The nanobody in this design run covers a surface of β-strands and neighboring loops on a GrlR family regulatory protein from Falsirhodobacter. The strands present several aromatic and aliphatic side chains, while the loops mix hydroxyl groups, carboxylates and small hydrophobic residues. Every structure and every outcome described here is a computational prediction, and none has been measured.

The target sequence is: MIEGLYHAHFSTDKDQGDGVAYLQDGKLHGGDSAMYYRGTYSVDGDRFEADLEVGCHTENTPITSITGAEVARHKISGTVDGEKVVCKAQTDQSPSVELDLVLTPIA

The starting nanobody, of 116 residues, is: QVQLVESGGGLVQPRGSLRLSCAASGFSISIYFVSWYRQAPGKEREMVSTITTNGGSTNYSDSVKGRFTISRDNAKNTVYLHMNSLKPEDTAVYYCNAKAPGMEPWGQGTQVTVSS

Structure prediction before any mutation:
Amino acid sequence: MIEGLYHAHFSTDKDQGDGVAYLQDGKLHGGDSAMYYRGTYSVDGDRFEADLEVGCHTENTPITSITGAEVARHKISGTVDGEKVVCKAQTDQSPSVELDLVLTPIA
Amino acid sequence: QVQLVESGGGLVQPRGSLRLSCAASGFSISIYFVSWYRQAPGKEREMVSTITTNGGSTNYSDSVKGRFTISRDNAKNTVYLHMNSLKPEDTAVYYCNAKAPGMEPWGQGTQVTVSS
Repeated sequence: MIEGLYHAHFSTDKDQGDGVAYLQDGKLHGGDSAMYYRGTYSVDGDRFEADLEVGCHTENTPITSITGAEVARHKISGTVDGEKVVCKAQTDQSPSVELDLVLTPIA
Repeated sequence: QVQLVESGGGLVQPRGSLRLSCAASGFSISIYFVSWYRQAPGKEREMVSTITTNGGSTNYSDSVKGRFTISRDNAKNTVYLHMNSLKPEDTAVYYCNAKAPGMEPWGQGTQVTVSS
């Protein structure tokens, strides 16, 4: 799996959106216009797994303390398919709702 | 189609109460952080309250702490704002906004007017 900057495409059966993520040394950092993502990933063969903290960054009242920050945790599992990673993500708080994720390297 | 629809606004006397609803249609609200914002005439939109995806954590602006309560019912695809001890300065259009990775729908707003 190539390390570096990725386009992140999120989708459900009804909605879709895009963000960016940087993956290096087992760490993932990324975001979009409203949310940040950070956490860890691992790759074993073609199996991709990640555990992400997802929170808001554009609110009037600051979410400023990591120990007091309001976040959702996403568990991600997927398969490396060529240079892309095709994944599903579930929140710990709503595990029956899946979010599709495709990571595509940005040159 | 993805929509958020606010309801429950209206005219209320000071120290009164209202319950606002934010109902999602066309998608599941369960994966979204939901926030209430308000905008009074001539002022910038400000955050009022935020609730996480499963209601485990809530946050409130200082101006509403102790008076307003945010809650969610994912089975009904709805988020609520319970407003108590209302003051004339709470008069505003109230908007709900939902956030998930890459996705941020907004409602069209509901008017709350607290008479003086």

Residues are numbered sequentially along each chain, without an antibody numbering scheme. In the starting model, F33 of CDR1 lies against target M35, C56 and residues 70 to 72, and CDR2 meets target E70 and Q93. In CDR3, P101 rests among target F10, Y37 and V54, while the backbone of G102 hydrogen-bonds to target D32. Each candidate is made from the running best, initially this design, and compared with it.

The first candidate, N54→G in CDR2, shows essentially no change in predicted affinity. The asparagine lies against target Q93, which glycine only grazes, and binder P101 picks up a contact with target L99. Either the asparagine contributes little or the new contact makes up for it. The starting design remains the running best.

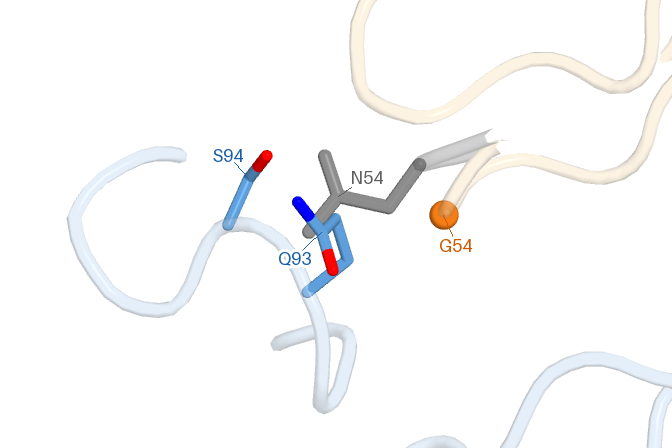
N54→G near target Q93 and S94, with the old side chain in gray, the new one in orange and target residues in blue. Throughout, dashed lines are the polar contacts of just the one model drawn; the discussion ignores those that don't recur across predictions.

The pair N54→S/K99→F is predicted to be unfavorable. Before the replacements, N54 meets target Q93 and K99 of CDR3 lies along target A34 and M35; afterward, the binder cannot be placed reliably. Since removing the side chain at 54 is tolerated, suspicion falls on exchanging a flexible, charged lysine for a rigid aromatic ring, although K99→F is not tested alone. Neither replacement is kept.

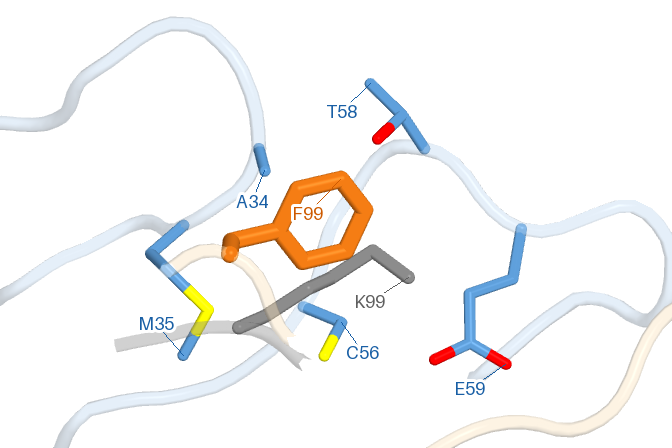
K99→F, with the variant laid onto the earlier design's pose, beside target A34, M35, C56, T58 and E59.

In the S30→R variant, modelled recognition of the target is poorer than in the running best. This CDR1 serine sits at the edge of target S94 and V97, and with arginine the model settles on no dependable binding position. A long, charged side chain may be hard to accommodate beside this loop. Serine stays.

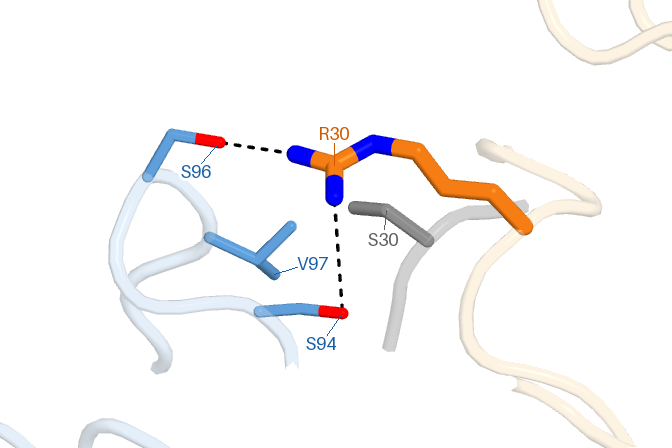
S30→R beside target S94, S96 and V97.

The effect of S57→G/M103→L is a predicted improvement in target engagement. In CDR2, S57 lies against target E70, whereas glycine brushes target I63 through I66 and A69. The backbone of neighboring G56 now hydrogen-bonds to the backbones of target I66 and T67, and binder F33 adds a contact with target G55. In CDR3, leucine retains methionine's contacts with target D15 and Q16. Glycine's conformational freedom may let CDR2 settle against the target loop, but the two replacements cannot be credited separately. Both enter the running best.

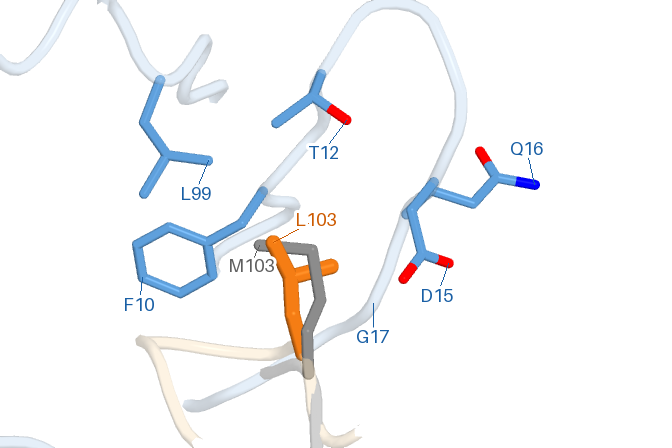
M103→L among target F10, T12, D15, Q16, G17 and L99.

Candidate G56→D brings a loss in predicted affinity. The CDR2 backbone hydrogen bonds to target I66 and T67 disappear, the new carboxylate lies close to that of target E70, and binder T50 loses contact with target E59. In this pose, the aspartate appears to incur charge repulsion without finding a compensating partner. The running best keeps glycine.

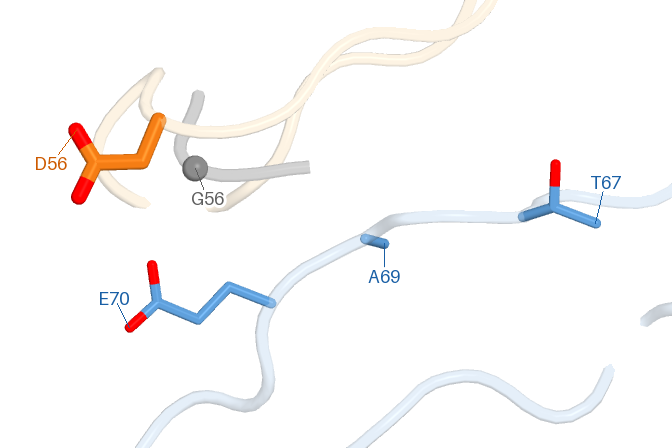
G56→D near target T67, A69 and E70.

The pair F33→L/G57→L is predicted to be strongly unfavorable. In the running best, the F33 ring spans target M35, G55, C56, I63 and V71, and G57 skims the adjacent target loop. The variant yields no trustworthy complex. Leucine may be too small to replace the broad aromatic face at 33, too bulky for the close approach at 57, or both. The candidate is set aside.

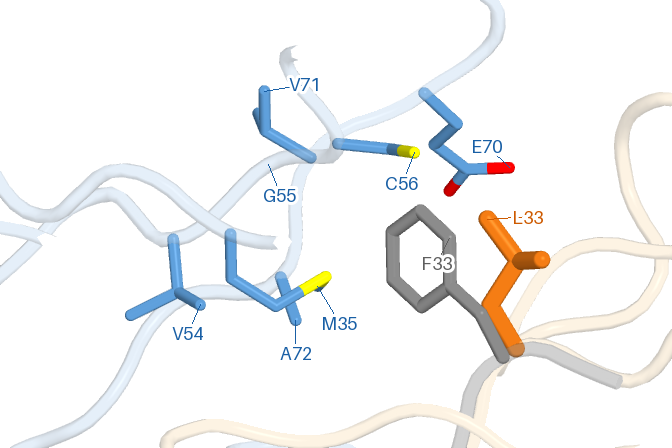
F33→L amid target M35, V54, G55, C56, E70, V71 and A72.

With E104→N in CDR3, computed recognition improves over the running best. Both side chains make only marginal contact with target S33 and A34, so the contacts do not explain the gain. Removing a negative charge may help near an acidic surface that includes target D32. The asparagine is carried forward.

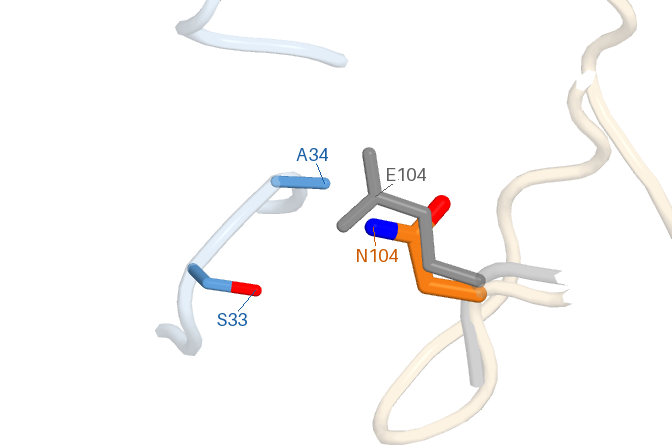
E104→N beside target S33 and A34.

The CDR1 replacement G26→S also improves predicted engagement. Serine, like glycine, is barely within reach of target K14, and elsewhere the contact between binder T50 and target E59 is lost. Nothing here accounts for the improvement, although serine could restrict the flexibility of CDR1. S26 joins the running best.

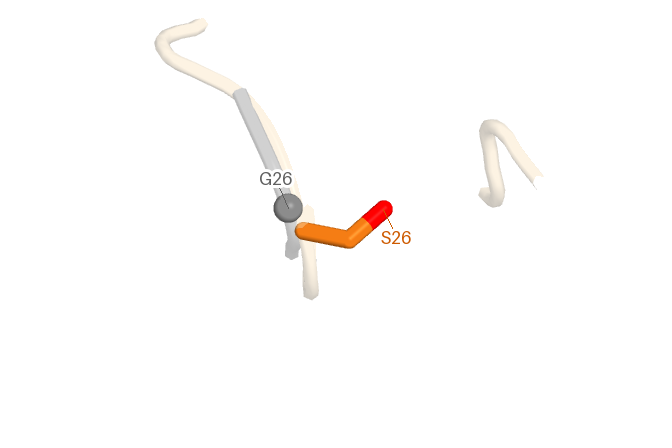
G26→S, with no target residue close enough to be drawn.

For candidate G56→P, the prediction is a loss in affinity. Glycine's backbone hydrogen bond with target I66 gives way to a glancing contact with target A69. Binder T58 also loses its backbone pairing with target T64, and binder F33 and T52 leave target I63, with F33 meeting target E70 instead. Proline has no amide hydrogen and constrains the backbone, which plausibly disrupts the pairing of the two loops. It is not adopted.

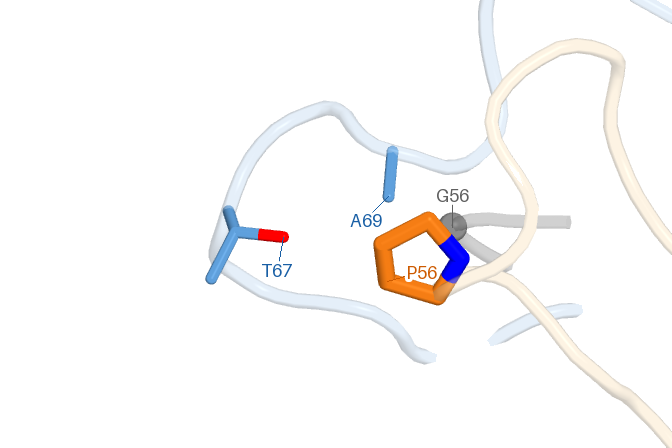
G56→P near target T67 and A69.

The CDR2 replacement T58→H is predicted to be favorable. Threonine and histidine both make a backbone-to-backbone hydrogen bond with target T64, so no new contact explains the result. The side chain may influence how this stretch of backbone sits against the target. H58 becomes part of the running best.

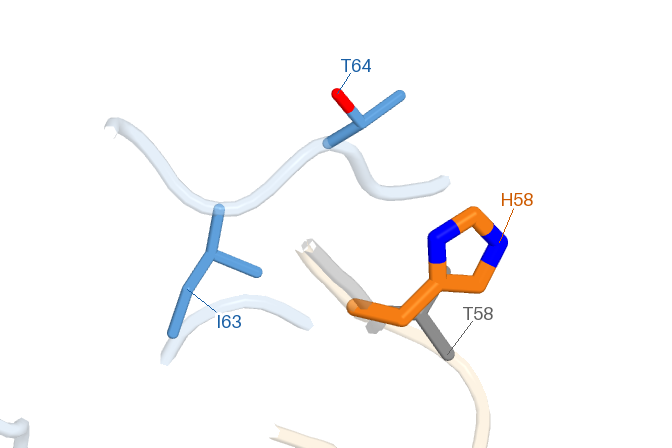
T58→H beside target I63 and T64.

In the T53→D/G56→D variant, modelled recognition is better than in the running best. T53 only grazes target A72 and Q93, whereas D53 rests against A72. At 56, the backbone pairing with target I66 is exchanged for a hydrogen bond from the binder backbone to target S65 and another from the aspartate side chain to target T67. The backbone of binder H58 gains a further bond to target T64, while binder Y37 loses one to target E59. Both replacements are kept.

G56→D alone lowered the predicted affinity of an earlier design, where its charge lay near target E70. Here the carboxylate has a threonine to bond with. The difference could come from D53 or from the replacements accepted in between, so the value of a side chain must be judged in its context.

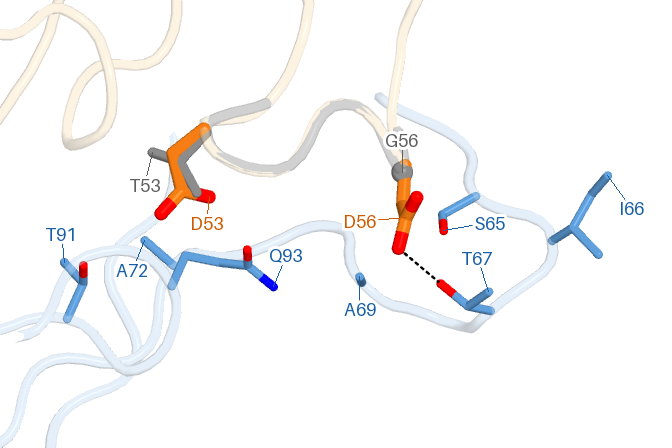
T53→D/G56→D with target S65, I66, T67, A69, A72, T91 and Q93.

Replacement H58→L reduces predicted engagement. The backbone-to-backbone bond with target T64 survives, but the additional bond from the binder backbone to that residue is lost. Histidine ranks above both threonine and leucine, perhaps because its flat, polar ring better supports the local geometry. The running best retains it.

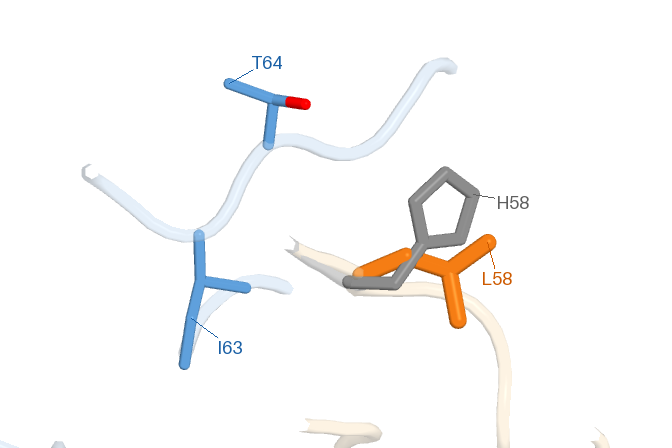
H58→L beside target I63 and T64.

Candidate F33→P/D53→Y suffers a large loss in predicted affinity. F33 had covered target M35, I63, V71 and A72, with D53 also against A72, and without them no convincing binding arrangement emerges. Proline removes the aromatic surface and may distort CDR1, while tyrosine may crowd the space near target A72. Both candidates that replace F33 fare very poorly in the predictions, though each carries a second replacement. This one is also discarded.

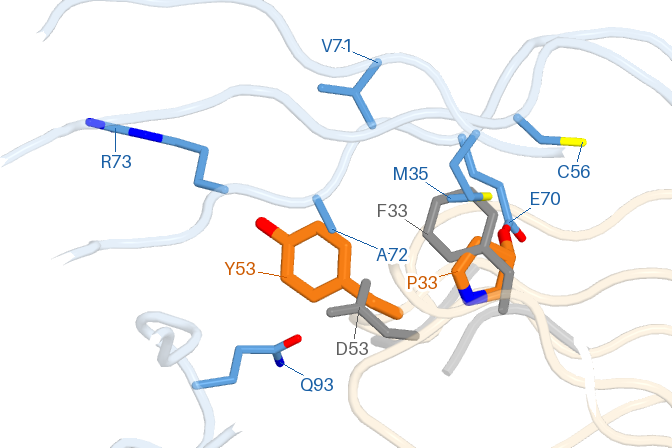
F33→P/D53→Y with target M35, C56, E70, V71, A72, R73 and Q93.

T50→E, at the base of CDR2, is computed to be unfavorable. Threonine contacts and hydrogen-bonds to target E59, whereas glutamate lies against target C56. Binder Y37 and M47 pick up contacts with E59, but the salt bridge between it and binder K99 is lost, as are the bond from binder D56 to target T67 and the additional one from binder H58 to target T64. Placing a second carboxylate in this region probably disturbs the pairing around target E59. Threonine is retained.

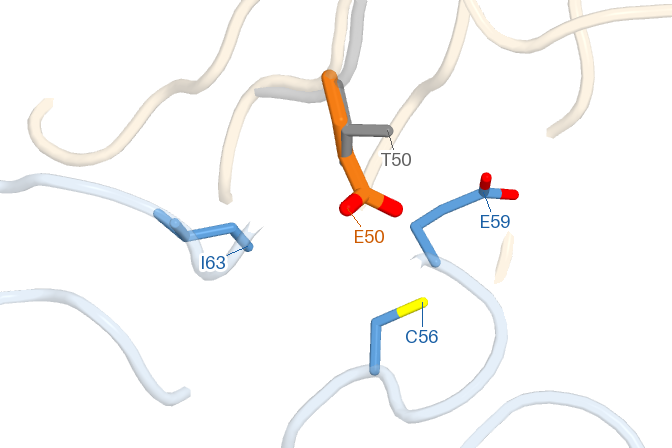
T50→E near target C56, E59 and I63.

In the D56→N variant, predicted recognition is poorer than in the running best. The bonds to target S65 and T67 are replaced by backbone pairing with target I66. Binder H58 gains contact with I66 but loses its additional bond to target T64, while binder F33 and T52 lose target V71 and E70, respectively. Because asparagine is nearly the same size as aspartate, the result suggests that the carboxylate itself helps hold this arrangement. D56 stays.

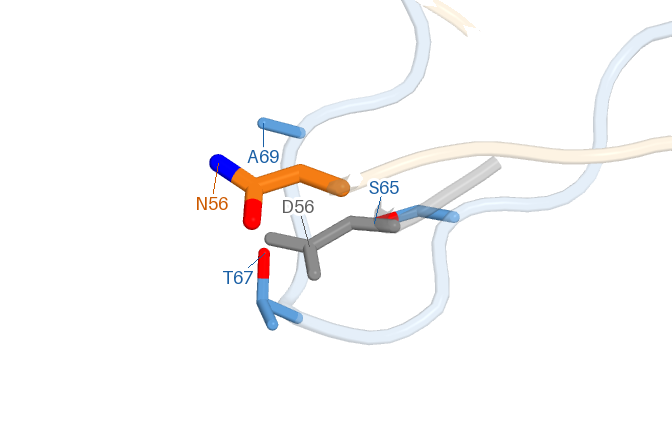
D56→N near target S65, T67 and A69.

The effect of D56→H is likewise a reduction in modelled engagement. Histidine keeps a hydrogen bond to target T67, lies against T67 and A69, and trades the S65 bond for backbone pairing with I66. Binder D53 and N54 gain bonds to target H74 and the backbone of target E70. However, binder F33, T52 and H58 undergo the same changes as with asparagine. Additional local contacts apparently do not repay that wider shift, and the running best is unchanged.

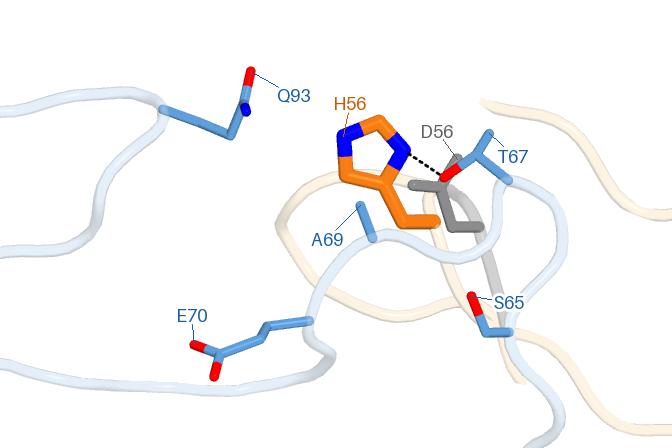
D56→H with target S65, T67, A69, E70 and Q93.

The best design overall carries G26→S/T53→D/G56→D/S57→G/T58→H/M103→L/E104→N. It ranks far above the starting nanobody in predicted binding, and its interface is modelled with confidence.

Its sequence is: QVQLVESGGGLVQPRGSLRLSCAASSFSISIYFVSWYRQAPGKEREMVSTITDNGDGHNYSDSVKGRFTISRDNAKNTVYLHMNSLKPEDTAVYYCNAKAPGLNPWGQGTQVTVSS

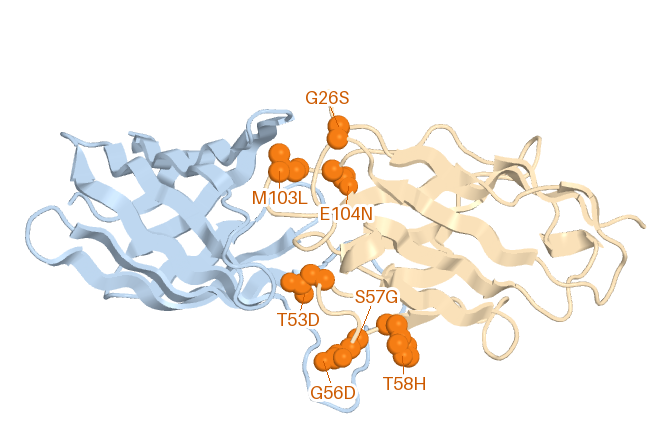
The whole final complex, with the target in pale blue, the binder in pale orange and side chains that differ from the start as orange spheres.

For this target, the predictions favor a hydrophobic center bordered by well-placed hydrogen bonds. The center uses an aromatic residue at binder position 33, against target M35, I63, V71 and A72, and the compact ring of P101, never varied here, against target F10, Y37, V54, H74 and L99. Binder I31 and L103 extend the nonpolar contact toward target V97 and L99. Target E59 is met by a hydroxyl at binder position 50 and a positive charge at 99. Along the target loop from T64 to T67, the favored CDR2 has glycine at 57, histidine at 58 and aspartate at 56, the last favored only in the later design that also carries D53. At the margins, the predictions prefer serine at 26 and a neutral amide at 104, and tolerate glycine at 54.

The predictions disfavor arginine at binder position 30, glutamate at 50, leucine at 58, and proline, asparagine or histidine at 56, as well as a carboxylate left facing target E70. Replacing F33 or K99, or adding bulk at 53 or 57, also looks risky, although that evidence comes only from paired replacements.